# Side-chain variants of a minibinder against a phage gp6-like connector protein

A phenylalanine near the C-terminus was the only aromatic residue in the binding site on the target, a phage gp6-like head-tail connector protein from Bacilli. It lay at one end of a helical surface that ran through leucine and valine to a polar patch of threonine, serine and arginine. All structures and effects on binding were computed, not measured.

Target sequence: MEQELLIEFKNRMHISHSAEDANLLMIIKASVDDIKHKCSLATLEDNNRAIELVLERSRYVYNDSVEFFDENFRSQLTSVGLESVLGGFADETKV

Starting binder, 64 residues: SREEREFDAALTKLLKWVKGRGKDFLKEIVKILERLAKRKAGVQTPSQKVKFAAAIARIKKMAQ

Computed backbone of the complex, before any changes:
Amino acid sequence: MEQELLIEFKNRMHISHSAEDANLLMIIKASVDDIKHKCSLATLEDNNRAIELVLERSRYVYNDSVEFFDENFRSQLTSVGLESVLGGFADETKV
Amino acid sequence: SREEREFDAALTKLLKWVKGRGKDFLKEIVKILERLAKRKAGVQTPSQKVKFAAAIARIKKMAQ
């Protein structure tokens, strides 16, 4: 999962070298933990919305802007978290 | 019924998840839940409607 996220993140950021891979992986690991905590998720598997939040948080960290992430993504963080805790009843966010 | 037990468990999980969250987060939750209550009104039992409305009211009070 995290190595796949590293590859996808580098592609989105247009990073073609490996000089920062250890640092990028640390950023991604922190973002995985943060999104799982905020959205009450045991796993990111098959959760494309949560994966997008991980990649967006990682971009904010990389650009030294992570303090703005929560307010800019509050609606998405809330929606993903509600779907997690309410299950199928909350599928309105997909429709 | 299993469906009613699942609904009750989801509301319990929701109220636990919101506990201690900041007021801006709680206001956003209330906004989404109120939209969900309107969209799901046609498929909820009277008991589910009452319980869902009570949960929303409780979270609104936390957000004040």

Binder helix 1 lay against target Leu82, Val85 and Leu86, while helix 2 stretched from target Arg74 to Glu92. Binder Phe7, Leu36, Lys40, Gln44 and Phe52 surrounded the phenylalanine, target Phe89. Each variant was made from, and compared with, the current lead, initially the starting binder.

## Helix 2 along target Arg74 to Leu82

Mutation of binder Glu28 to Asp left predicted affinity essentially unchanged. The glutamate had rested against target Arg74, Ser75 and Thr78, with a hydrogen bond to Ser75. The shorter aspartate instead formed a salt bridge with Arg74, and binder Trp17 gained contact with target Thr78. One polar interaction may have compensated for the other, and Glu28 was retained.

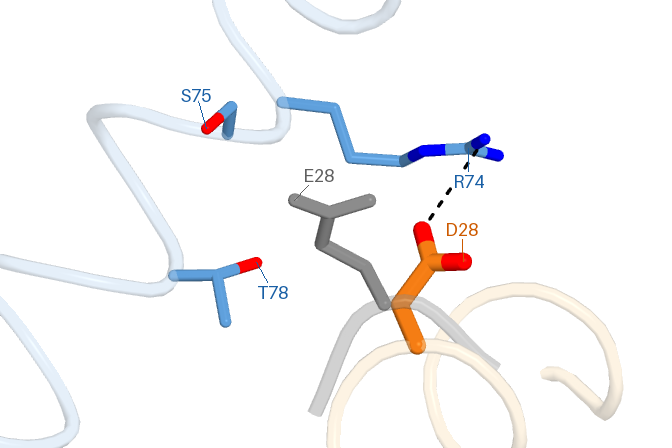
Binder Glu28 (gray) to Asp (orange), with target Arg74, Ser75 and Thr78 in blue. Throughout, dashed lines are the polar contacts of just the one model drawn; the text goes by what most predictions agree on, which may be fewer bonds.

Changing binder Ile29 to Ala produced a large predicted gain and a new lead. Isoleucine had pressed against target Thr78, whereas alanine only grazed Thr78 and Leu82. Binder Trp17 now reached target Thr78, and binder Ile32 reached target Ser79, suggesting that the bulky side chain had kept its neighbors from settling onto the surface.

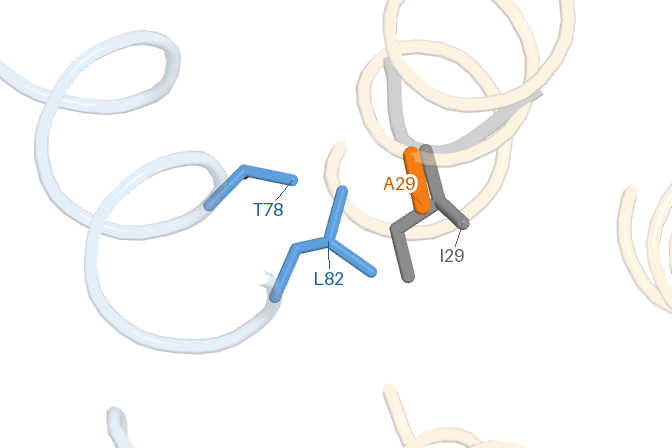
Binder Ile29 to Ala, with target Thr78 and Leu82.

Binder Ile32 to Asp was predicted to be neutral and was not kept. Isoleucine had covered target Thr78, Ser79 and Leu82, all of which aspartate scarcely reached. Hydrophobic bulk therefore appeared to contribute little at this partly polar spot.

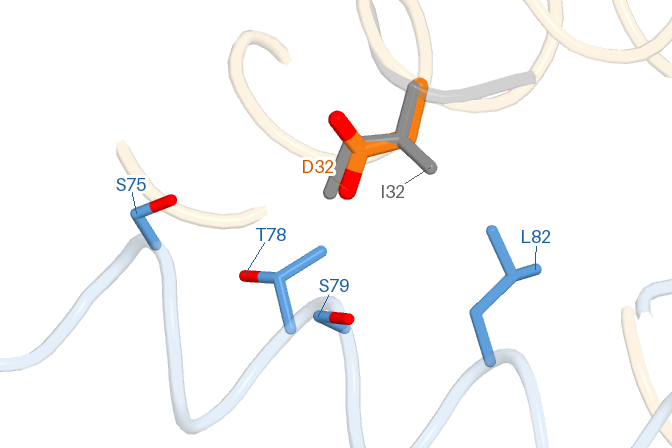
Binder Ile32 to Asp, with target Ser75, Thr78, Ser79 and Leu82.

The variant carrying binder Leu33 to Ile was a much poorer predicted binder, so leucine stayed. Both isomers touched target Leu82, and the contacts did not explain the difference. Branching close to the backbone may have fitted this helical position less well.

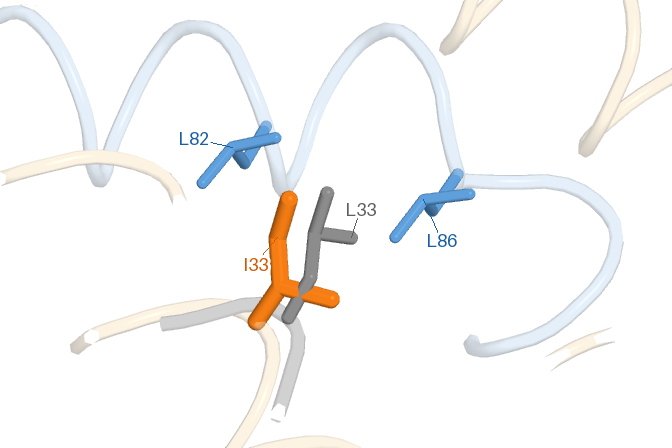
Binder Leu33 to Ile, beside target Leu82 and Leu86.

## Helix 1 on the hydrophobic face

Together, binder Phe7 to Leu and Leu14 to Val were predicted to impair binding severely, and both were dropped. Leu7 still met target Phe89, and Val14 added target Leu82 to the existing contacts with Val85 and Leu86. However, binder Leu36 and Gln44 both lost touch with target Phe89. The smaller side chains may have shifted the fit around that ring, although neither mutation was examined alone.

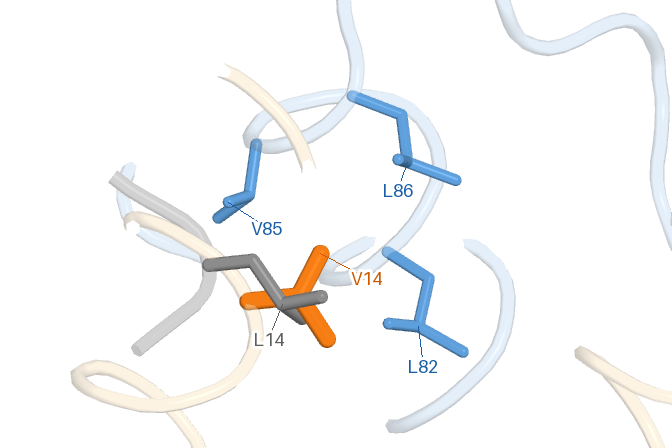
Binder Leu14 to Val, with target Leu82, Val85 and Leu86.

## The polar patch and the adjoining binder loop

Predicted affinity increased with binder Phe25 to Gln, which was carried forward. The ring, early in helix 2, had made only glancing contact with target Arg74 and Thr78. Glutamine lay against both and hydrogen-bonded to Thr78, so its flexible amide probably made better use of this polar surface.

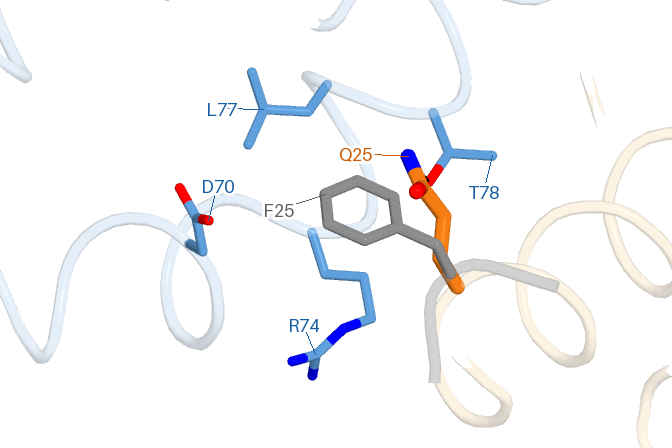
Binder Phe25 to Gln, with target Asp70, Arg74, Leu77 and Thr78.

Binder Glu28 to Gln caused a large predicted loss and was rejected. Glutamine touched target Arg74 and Ser75 but lacked the glutamate's hydrogen bond to Ser75 and its contact with Thr78. Because aspartate had been tolerated without that bond, removal of the negative charge near Arg74 was a plausible cause.

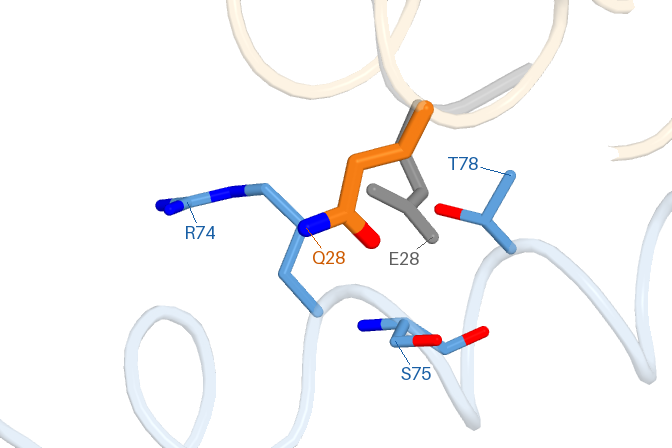
Binder Glu28 to Gln, facing target Arg74, Ser75 and Thr78.

When binder Arg21 to Val was combined with Ala29 to Ser, predicted affinity decreased sharply, and the current lead stood. In the loop, valine gave up the arginine's hydrogen bond to the backbone of target Lys38. Ser29 made firmer contact with target Leu82 than alanine had, possibly placing a hydroxyl in unfavorable, nonpolar surroundings. Binder Gln25 also sat less closely on target Thr78, while binder Asp24 gained a salt bridge to target Arg74. The effects of the two mutations could not be separated.

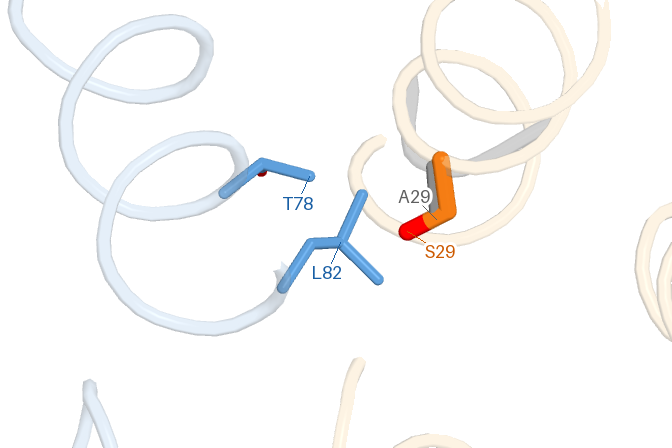
Binder Ala29 to Ser, with target Thr78 and Leu82.

## Helix 2 beside target Phe89

Mutating binder Lys40 to Ile gave a far poorer predicted binder, which was set aside. Either side chain contacted target Phe89, but the ring gained binder Ala10 as a neighbor and lost binder Gln44. A stiff, β-branched residue at the end of helix 2 may have rearranged the pocket, outweighing any benefit of added hydrophobicity.

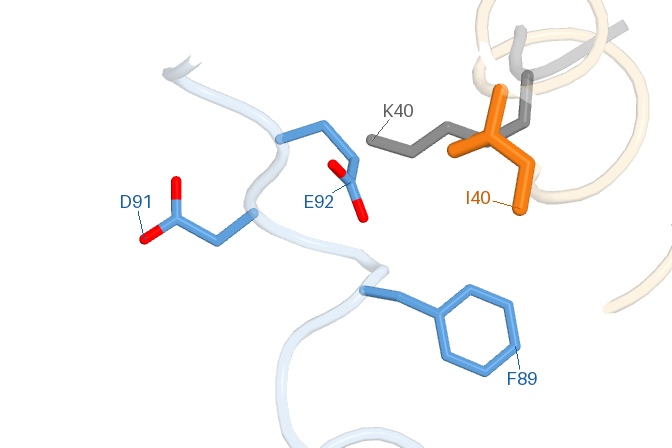
Binder Lys40 to Ile, with target Phe89, Asp91 and Glu92.

## Helix 2 opposite target Ser75 and Thr78

Binder Ile32 to Gln was predicted to improve binding, and this variant became the current lead. Glutamine preserved the contacts with target Thr78, Ser79 and Leu82 while adding hydrogen bonds to the Ser75 side chain and the backbone of Ser75 and Ser79. Elsewhere, binder Arg21 settled against target Lys38, and binder Gln25 kept only its hydrogen bond to target Thr78. Glutamine apparently combined the reach that aspartate lacked with a polar tip that isoleucine could not offer.

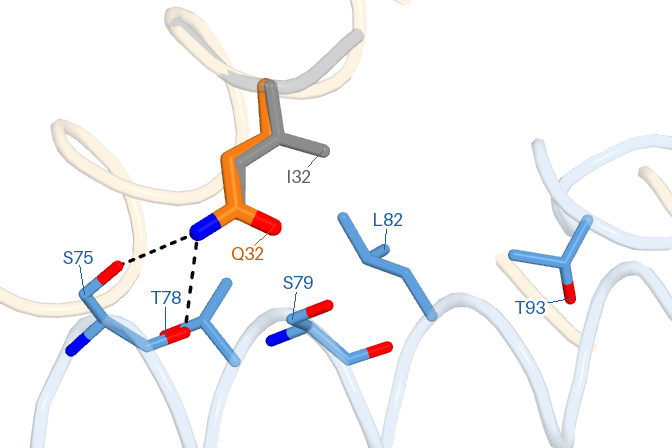
Binder Ile32 to Gln, with target Ser75, Thr78, Ser79, Leu82 and Thr93.

With binder Glu28 to Leu, predicted affinity decreased, and glutamate was again retained. Leucine touched only target Arg74, forfeiting the Thr78 contact and the Ser75 hydrogen bond. Closer contacts of binder Gln25 with target Thr78 and binder Ala29 with target Leu82 evidently did not compensate, consistent with a preference for an acid at position 28.

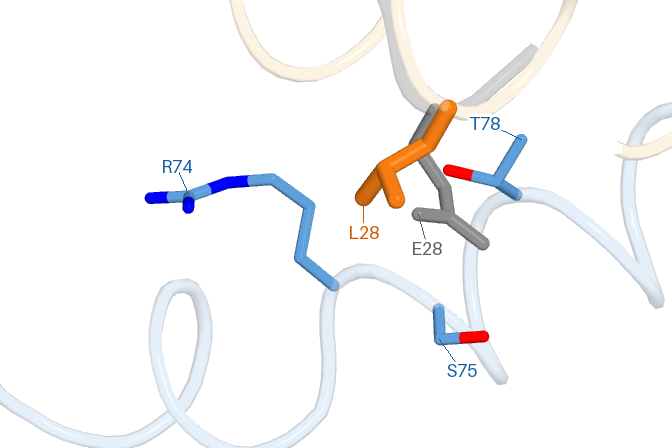
Binder Glu28 to Leu, with target Arg74, Ser75 and Thr78.

Pairing binder Gln25 to Tyr with Glu28 to Leu led to a large predicted loss, and neither was adopted. Tyrosine leaned on target Arg74, and leucine this time spanned target Arg74, Ser75 and Thr78, but the hydrogen bonds from both binder positions were gone. The loss exceeded that for Leu28 alone, suggesting an added cost of tyrosine in this setting.

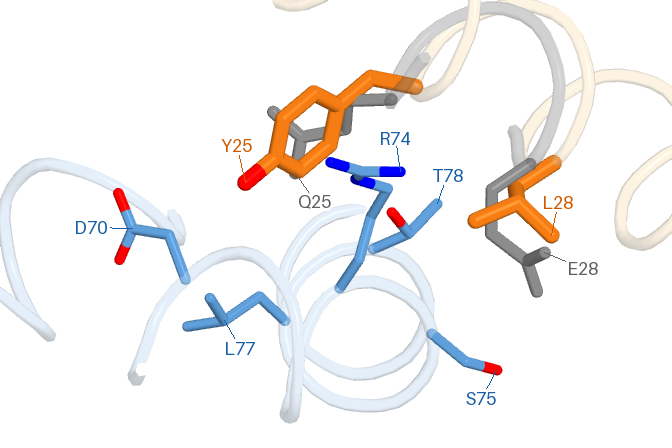
Binder Gln25 to Tyr and Glu28 to Leu, with target Asp70, Arg74, Ser75, Leu77 and Thr78.

## The binder loops and the ends of helix 2

Combining binder Arg21 to Leu with Gln44 to Met yielded a better predicted binder, and both loop mutations were carried forward. Leucine made no persistent target contact, abandoning the arginine's hydrogen bond to the backbone of target Lys38. Methionine lay against target Phe89 as glutamine had, and binder Gln25 regained contact with target Arg74. A flexible, nonpolar thioether may have suited the aromatic ring better than an amide, but the gain could not be assigned to either mutation.

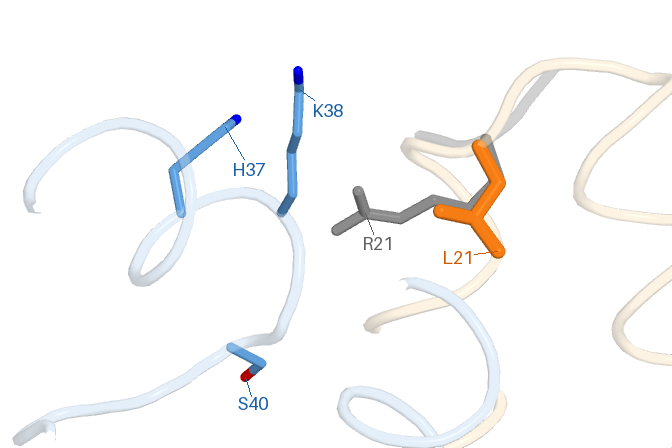
Binder Arg21 to Leu, near target His37, Lys38 and Ser40.

Binder Asp24 to Asn together with Arg39 to Thr made little difference to predicted affinity, and the current lead was kept. Asn24 maintained the contact with target Arg74. Thr39 only brushed target Glu92 and Val95, losing the arginine's salt bridge to Glu92. Binder Arg35 took over that bridge and binder Leu36 also met Glu92, which may have offset the loss.

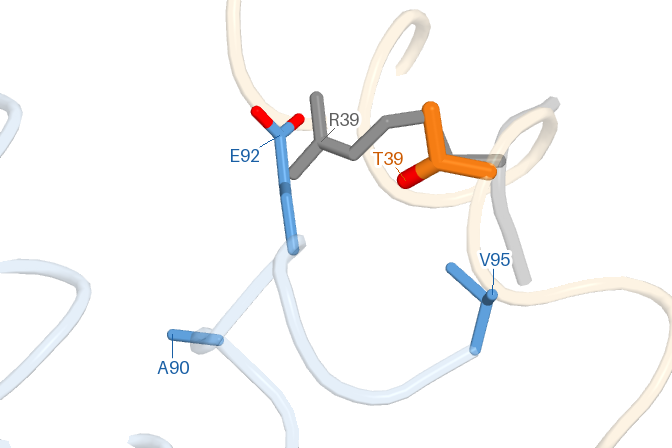
Binder Arg39 to Thr, with target Ala90, Glu92 and Val95.

Lengthening binder Asp24 to Glu brought neither a predicted gain nor a loss, so aspartate remained. Both acids rested against target Arg74, and the extra methylene found no new partner.

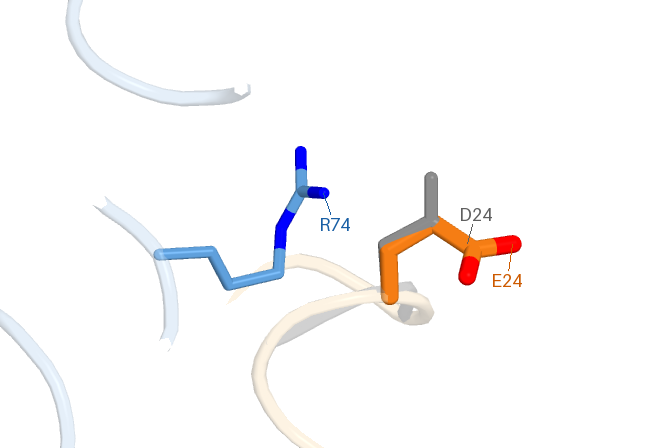
Binder Asp24 to Glu, beside target Arg74.

## Around target Lys38, Val85 and Phe89

The variant with binder Trp17 to Tyr and Gln25 to Trp was a comparable predicted binder and did not replace the current lead. On helix 1, tyrosine preserved the hydrogen bond to the backbone of target Lys38 and the contacts with Gly81, Leu82 and Val85, exchanging Thr78 for Ser40. Trp25 lost the hydrogen bond to target Thr78 but spread over Asp70, Arg74 and Leu77, while binder Gln32 drew away from target Leu82. Broader contact may have balanced the missing bond, though opposing effects of the two mutations remained possible.

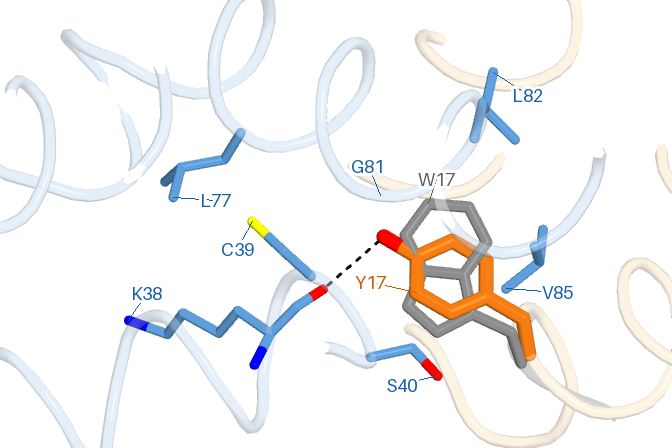
Binder Trp17 to Tyr, with target Lys38, Cys39, Ser40, Leu77, Gly81, Leu82 and Val85.

After the charge reversal of binder Lys40 to Asp, predicted affinity held steady, and lysine was retained. Aspartate still touched target Phe89 but lacked the lysine's hydrogen bond to the backbone of target Lys94, and binder Leu36 lost contact with the ring. Positive charge thus seemed dispensable, pointing to shape or hydrophobicity as the earlier problem with isoleucine.

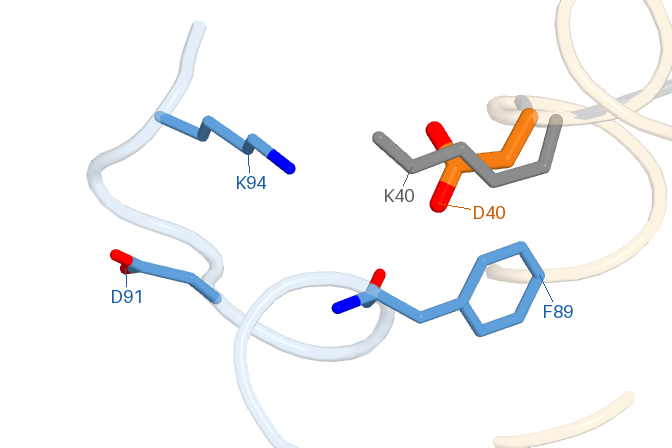
Binder Lys40 to Asp, with target Phe89, Asp91 and Lys94.

Binder Lys13 to Leu, in helix 1, had no appreciable effect on predicted binding and was not adopted. Both residues lay against target Val85, for which the aliphatic stem of lysine was presumably sufficient.

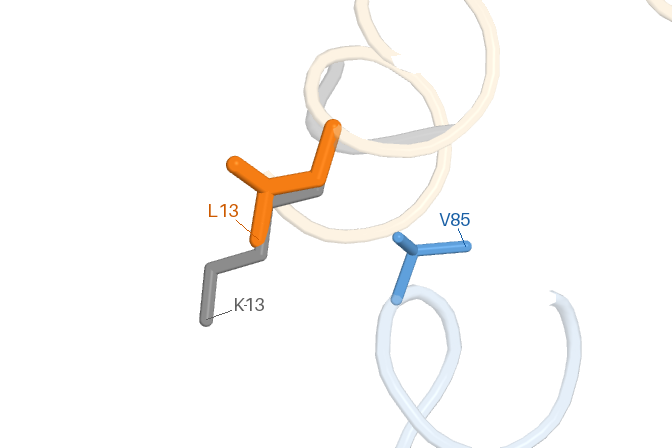
Binder Lys13 to Leu, beside target Val85.

## The interface as a whole

The best design overall carried Arg21 to Leu, Phe25 to Gln, Ile29 to Ala, Ile32 to Gln and Gln44 to Met. It was a far better predicted binder than the starting design, and its interface was modelled with confidence.

Final binder sequence: SREEREFDAALTKLLKWVKGLGKDQLKEAVKQLERLAKRKAGVMTPSQKVKFAAAIARIKKMAQ

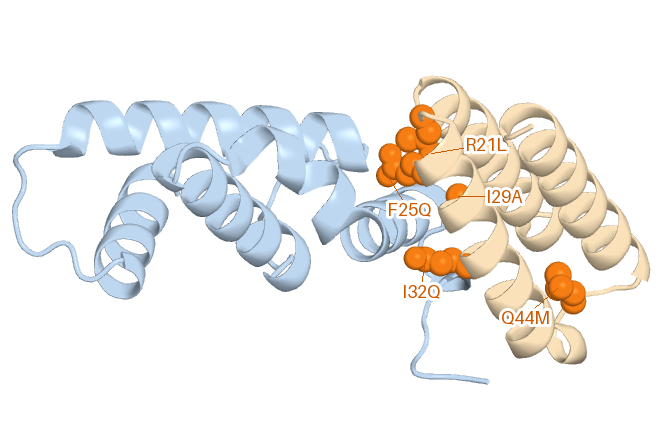
The final complex, with the target in pale blue, the binder in pale orange and side chains that differed from the start as orange spheres.

Opposite target Arg74, Ser75, Thr78 and Ser79, the predictions favored polar side chains long enough to form hydrogen bonds: glutamine at binder positions 25 and 32, with an acid at 28. Between them, position 29 was best served by a small alanine.

Over the hydrophobic face, the favored design kept binder Leu14 and Leu33, along with an aromatic residue at 17 able to hydrogen-bond to the backbone of target Lys38. It enclosed target Phe89 with binder Phe7, Leu36, Lys40, Met44 and Phe52, and offered an arginine to target Glu92. Binder positions 13, 24 and 39 tolerated the substitutions examined, and position 40 accepted either charge.

The predictions argued against isoleucine at binder positions 29, 33 and 40, and against uncharged residues at 28. On the evidence of paired mutations only, they also disfavored shrinking Phe7 and Leu14 together, and combining Val21 with Ser29.